Engineer: The binder covers a patch of helices and loops, with aromatic, polar and charged residues, on a ClbS/DfsB family four-helix bundle protein from a Candidatus Heimdallarchaeota archaeon.

The target is: MNEEISLEKKIDNMKKTTEFLLALDESFTLPNGWKTKDLLLHLWSWDDEFVKICQFKMKDSLDKCEFEFQSMKMEYSEWNDYVLDKMKDITFKEAKVKFKETRQKIIGLFEELIKKPEIVEDEKSSYRTDKILDLWQHDKQHLEAGGAKIEF

The starting minibinder is: QKYTLRHLRSYVELQYQIAKLFFSIFNGDGEDEDAEERLDAYMDRFEELAEEYFEEFLEEIGIDDDDAEITEEQLERFREVMREFDRAFRRR

Predicted starting complex, target first:
């Protein structure tokens, strides 16, 4: 049975992937050569951009969301490399703190966003709520690429 | 344990899914009737090019068994191939 999952379930899935990510030690590895620190910084950088989406959607009348990666005029992969090079000297412990703090913020913003029917039901707006709440899939796909299995 | 060819295939498929996710989020517009066509074209281009680069990798290393373990040298070559794919995809 192919049913679309609820917005609340998407947030719950993100909490599960977050718990898994925070439990990883430094040795988790992806085929592209990333280790746990690289993955956490990568996810932190995108969580931070998605915070901007949530703030934009909650503020009426803004012309466009101001993303850092767009202001740098980079493709996604160039942005990803830039972030990891910029943050190369940060420790694993520091990366974990950055990831955890920003993840707590984005999950809180998602929880606030789904309480606003005027935003949730606006299927014609940019950055549709149902699509941005699929961000948990980004976690899942990287974790699976590294061999992790997570039950939802 | 080390990666197998199956893991590298799965990695490429997962990169396809990540690209689809991000494109859908940043290029969706409720009033843009062409948005689905742009997504389809973007994903078709990704898949076509990724298959081209991955098949060249397979021919170069001479492996056709998904359960074969990938050596460290082959893994480094895979990473290089994926970077080349990424540069090519950005330019097309």

Analyst: The structures and every shift in binding come from computation, not measurement.

Engineer: Binder loop residue Asp29 grazes target Lys124, and Asp86 in helix 3 hydrogen-bonds to target Ser77. Could Asp29→Asn + Asp86→Asn give a tighter hold?

Analyst: Yes, a tighter predicted hold, making this the running best. Asn29 grazes target Glu123 and Lys124, and Asn86 rests on Ser77. Shedding negative charge near target carboxylates may help, though neither change is tested alone.

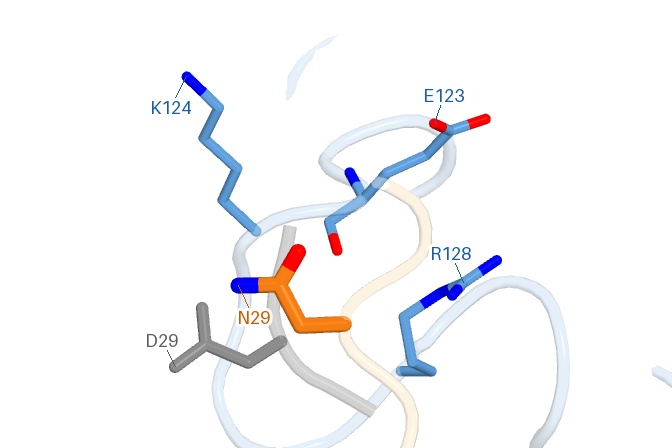
Asp29→Asn near target Glu123, Lys124 and Arg128, with the old side chain gray, the new orange and the target blue. Here and below, any dashes link polar atoms that lie close in one sampled model; the discussion ignores those that don't recur across predictions.

Engineer: Phe26 in helix 1 sits among target aromatics, including Trp46, Phe67 and Tyr76, while Leu75 in helix 3 brushes target Pro31. Is Phe26→Tyr + Leu75→Ala an improvement?

Analyst: No, a predicted regression. Tyr26 trades target Phe67 and Tyr76 for Ile53 and Gln70, and Ala75 loses touch. The hydroxyl may suit this greasy pocket poorly.

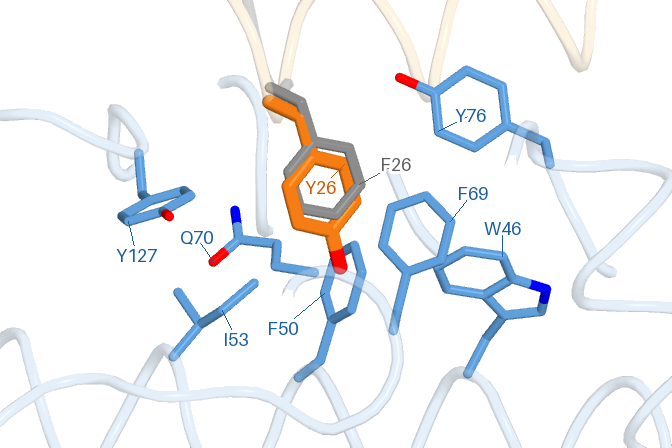
Phe26→Tyr among target Trp46, Phe50, Phe69 and Tyr76.

Engineer: Binder loop residue Tyr3 hydrogen-bonds to target Thr29's backbone, and Tyr11 in helix 1 to target Asn32. Both lean on target Pro31. With Tyr3→Lys + Tyr11→Phe, do we lose affinity?

Analyst: Yes, predicted affinity falls sharply. The binder docks differently, with Lys3 pairing with target Asp63 and Phe11 meeting target Phe56 and Leu62. One or both tyrosines probably anchor the original placement.

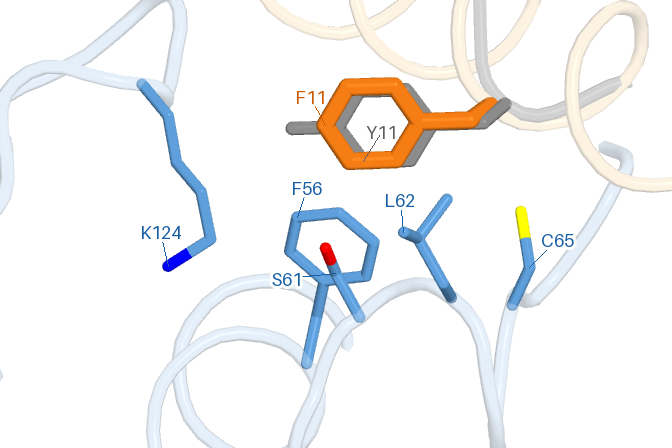
Tyr11→Phe near target Phe56 and Leu62, with the old binder laid onto the new pose.

Engineer: In helix 1, Leu8 grazes target Pro31, and Phe22 nestles against target Trp46, Phe50, Tyr76, Leu135 and His138. Could Leu8→Phe + Phe22→Val tighten the hold?

Analyst: No, the modelled hold is looser. Phe8 settles on Pro31, but Val22 gives up target Phe50, Leu135 and His138 while gaining Phe69. Valine is probably too small here.

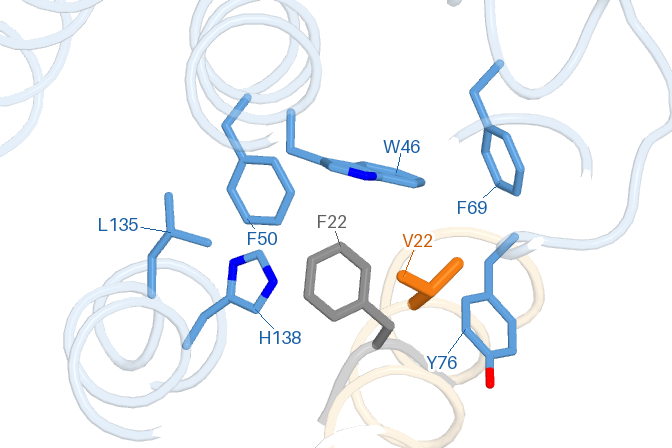
Phe22→Val among target Trp46, Phe50, Leu135 and His138.

Engineer: Tyr3 holds the target's Thr29 loop. In helix 1, Gln17 skims target Gln141, and Ile25 contacts target Phe50, Lys131 and Ile132. Does Tyr3→Leu + Gln17→Glu + Ile25→Val improve binding?

Analyst: No, predicted binding regresses. Leu3 lacks the hydrogen bond, Val25 misses Ile132, and Glu17 stays marginal. Either lost contact could matter.

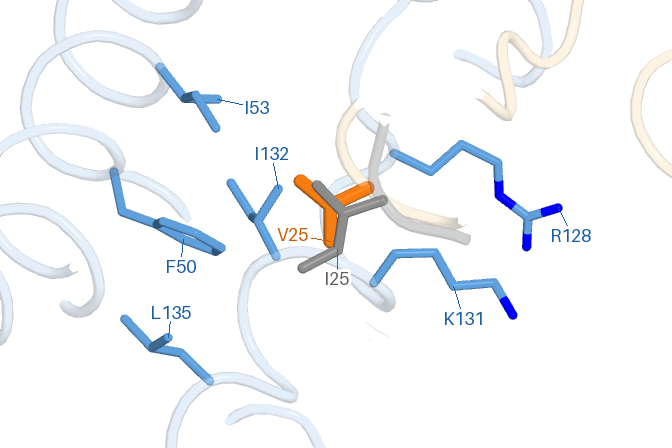
Ile25→Val beside target Phe50, Lys131 and Ile132.

Engineer: Binder loop residue Asn27 brushes target Tyr76, and Phe89 in helix 3 has no lasting contact. Does Asn27→His + Phe89→Trp cost affinity?

Analyst: No, predicted affinity is about the same, so the running best stands. His27 still only brushes Tyr76. Trp89 hydrogen-bonds to target Glu75, perhaps merely replacing a bond to water.

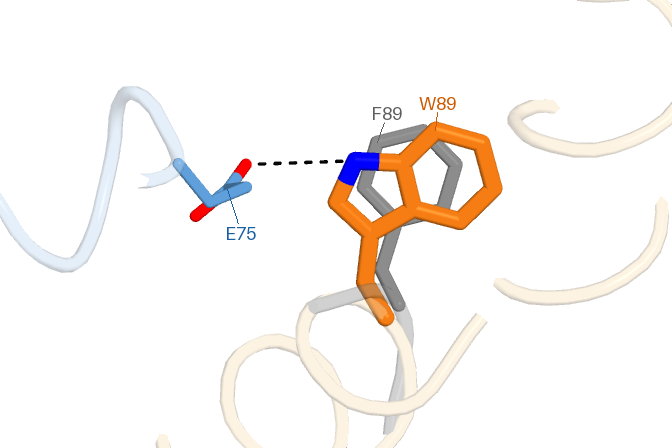
Phe89→Trp beside target Glu75.

Engineer: Tyr11 engages target Pro31 and Asn32, while Phe89 remains unpartnered. Could Tyr11→Glu + Phe89→Leu strengthen the hold?

Analyst: No, the computed hold is far looser. This mutant cannot be placed reliably, so its contacts are unknown. Exchanging a ring against proline for a charge is a plausible cause.

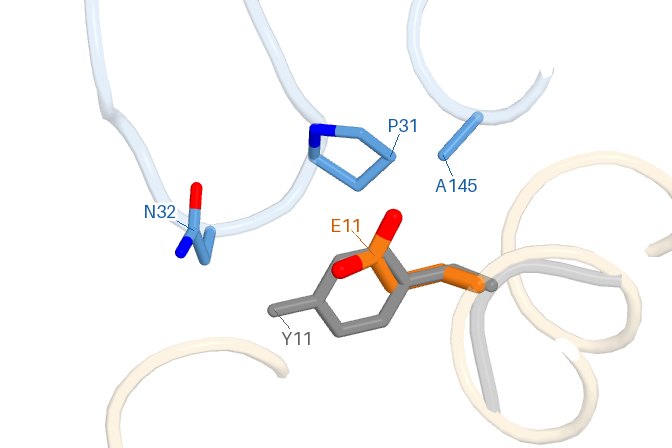
Tyr11→Glu near target Pro31 and Asn32, with the mutant laid onto the earlier pose.

Engineer: Phe22 fills the aromatic pocket, Tyr42 in helix 2 touches target Tyr76, and Arg90 in helix 3 forms a salt bridge with target Asp81. Is Phe22→Leu + Tyr42→Met + Arg90→Leu an improvement?

Analyst: No, a large predicted regression. Leu22 gains a backbone hydrogen bond to target Tyr76 but loses Leu135 and His138. Met42 disengages, and Leu90 cannot form the bridge. All three may contribute.

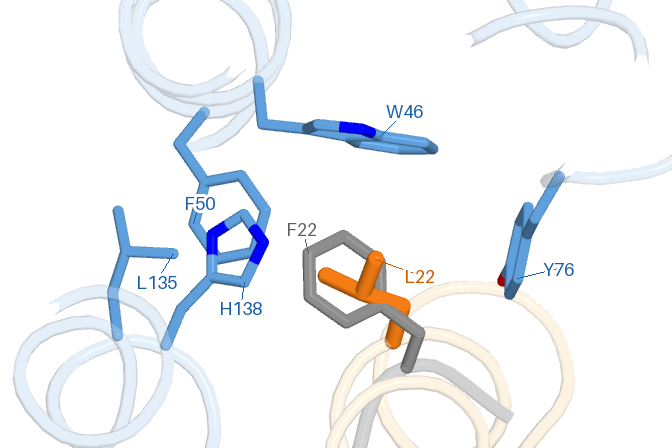
Phe22→Leu among target Trp46, Tyr76, Leu135 and His138.

Engineer: Ile18 in helix 1 lies against target His138, Gln141 and His142, and Asn29 grazes target Glu123 and Lys124. If we make Ile18→Gln + Asn29→Asp, do we lose affinity?

Analyst: No, we gain predicted affinity, and this becomes the running best. Gln18 hydrogen-bonds to target His42 and His138, suggesting that this polar spot prefers an amide. The restored Asp29 makes only glancing contacts.

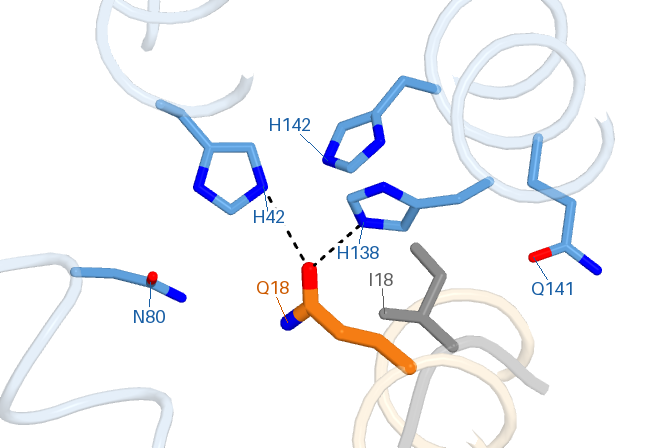
Ile18→Gln near target His42, His138 and His142.

Engineer: In helix 1, Ser10 just reaches target Ala145, and Ala19 target Tyr76. Could Ser10→Gln + Ala19→Asn tighten the hold?

Analyst: No, the predicted hold stays similar, and neither is kept. Gln10 skims target Glu144 and Asn19 rests on Tyr76, apparently for little net benefit.

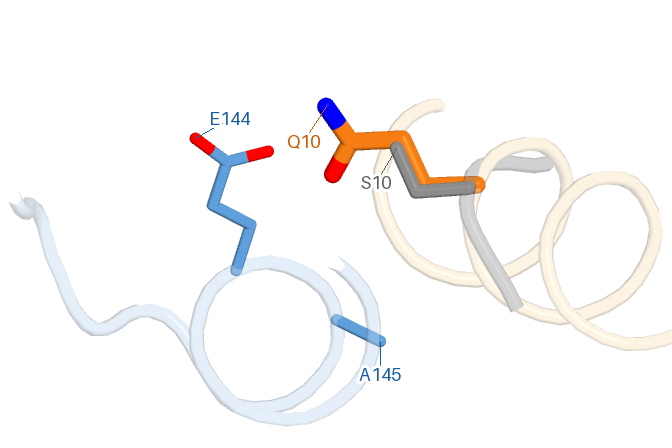
Ser10→Gln near target Glu144 and Ala145.

Engineer: Ser10 again just reaches target Ala145, while Glu13 on the same helix has no stable partner. Does Ser10→Gln + Glu13→Asp improve binding?

Analyst: No, modelled binding is neither better nor worse, so the running best stays. Gln10 leans on Ala145 and Asp13 stays free. These positions seem peripheral.

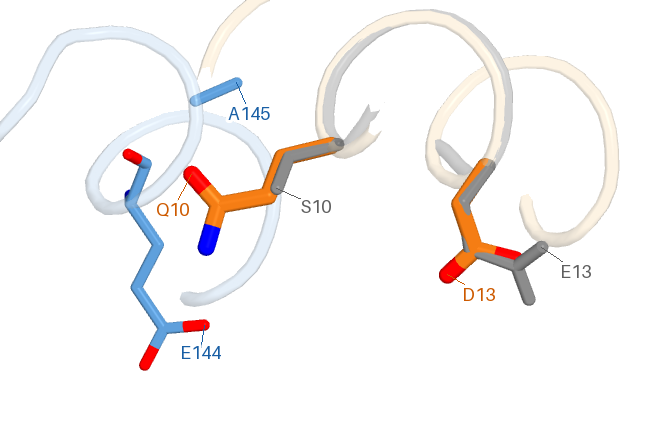
Ser10→Gln + Glu13→Asp with target Glu144 and Ala145.

Engineer: Tyr11 hydrogen-bonds to target Asn32. Ile25 touches target Phe50, Lys131 and Ile132, and shares a backbone hydrogen bond with target Tyr127. Does Tyr11→Asn + Ile25→Met cost affinity?

Analyst: Yes, predicted affinity falls. Asn11 keeps target Pro31 but loses Asn32, and Met25 loses Ile132 and the backbone bond. Asparagine may be too short, and unbranched methionine a poorer fit.

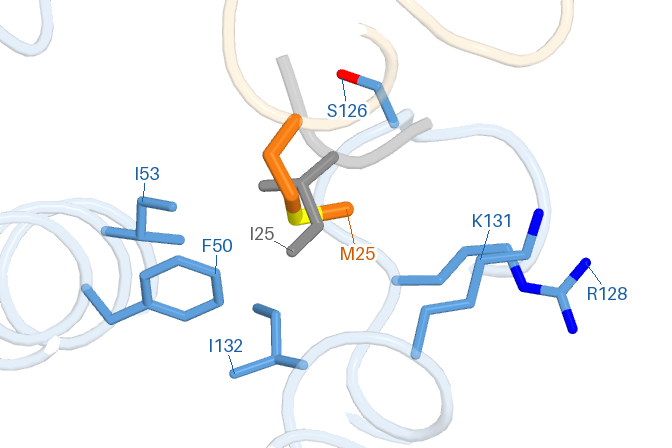
Ile25→Met beside target Phe50, Lys131 and Ile132.

Engineer: Gln17 now rests on target Gln141, Ala19 grazes target Tyr76, and Glu55 in helix 2 has no regular contact. Could Gln17→Asn + Ala19→Asn + Glu55→Asp give a tighter hold?

Analyst: Yes, a tighter computed hold, and a new running best. Asn17 hydrogen-bonds to Gln141, Asn19 lies against Tyr76, and Asp55 stays clear. Asn19 appears earlier in a neutral mutant, so the shorter amide at 17 is a likelier cause, though unproven.

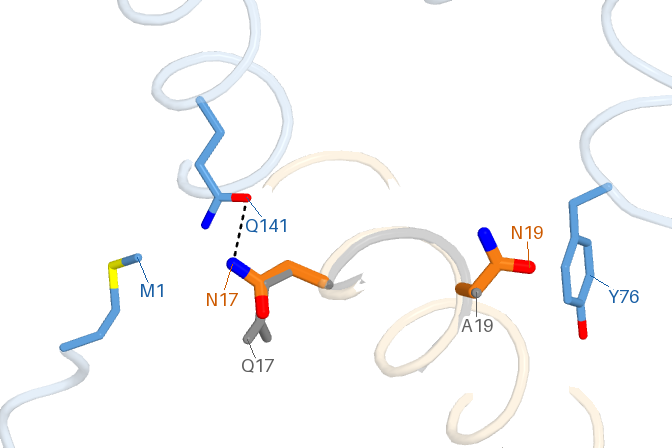
Gln17→Asn + Ala19→Asn with target Tyr76 and Gln141.

Engineer: Leu21 in helix 1 covers target Lys131, Asp134 and Leu135, and Phe78 in helix 3 brushes target Pro31. Is Leu21→Ala + Phe78→His an improvement?

Analyst: No, a predicted regression. Neither new residue keeps contact, and binder Asn17 lets go of target Gln141. Alanine probably leaves a gap.

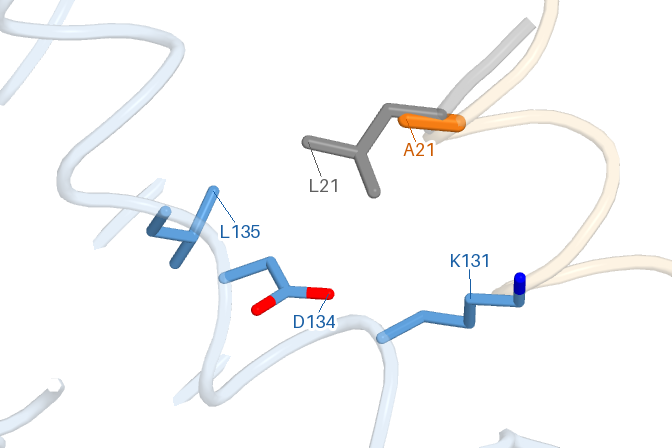
Leu21→Ala beside target Lys131, Asp134 and Leu135.

Engineer: Binder Phe22, Ile25 and Phe26 cover the hydrophobic patch around target Phe50. With Phe22→Glu + Ile25→Val + Phe26→Trp, do we lose affinity?

Analyst: Yes, predicted affinity falls steeply. Glu22 loses target Phe50, Leu135 and His138, Val25 loses target Lys131, and Trp26 loses target Phe50 and Tyr76. Burying a charge is probably costly, and the size changes may add to that.

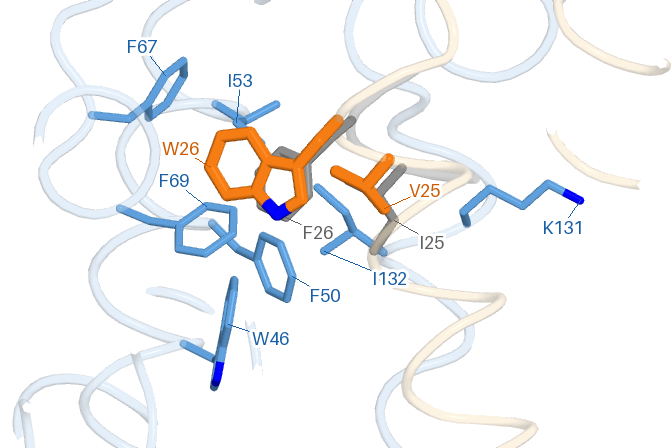
Phe26→Trp + Ile25→Val among target Trp46, Phe50, Phe69 and Ile132.

Engineer: Which design is best overall?

Analyst: The one carrying Gln17→Asn + Ile18→Gln + Ala19→Asn + Glu55→Asp + Asp86→Asn. It is predicted to bind far better than the start, with a confidently modelled interface.

Its sequence is: QKYTLRHLRSYVELQYNQNKLFFSIFNGDGEDEDAEERLDAYMDRFEELAEEYFDEFLEEIGIDDDDAEITEEQLERFREVMREFNRAFRRR

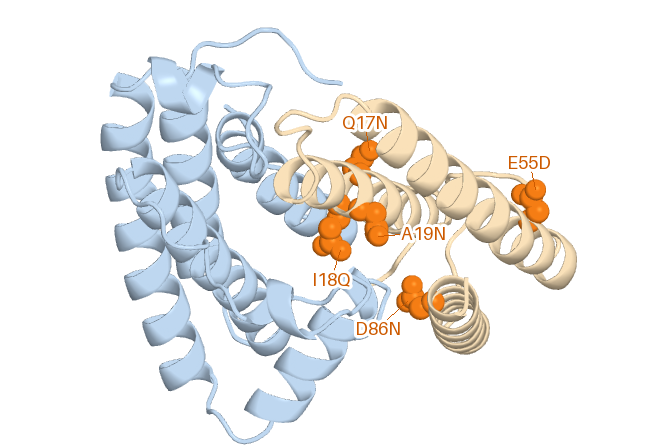
The final complex, target pale blue and binder pale orange, with side chains that differ from the start as orange spheres.

Engineer: What does this target want from a binder?

Analyst: The predictions favor a hydrophobic core on helix 1, with Phe22 and Phe26 in the aromatic pocket, Ile25 against target Phe50 and Ile132, and Leu21 against target Leu135. Next to it they favor amides, with Gln18 bonding to target His42 and His138, and Asn17 to target Gln141. Binder Tyr3 and Tyr11 offer rings and hydroxyls to the target's Pro31 loop, while neutral Asn86 and positive Arg90 face the acidic surroundings of target Ser77.

Every mutant combines changes, so individual preferences are inferred. Still, the predictions argue against shrinking or charging the core, enlarging binder Phe26, or replacing those two tyrosines.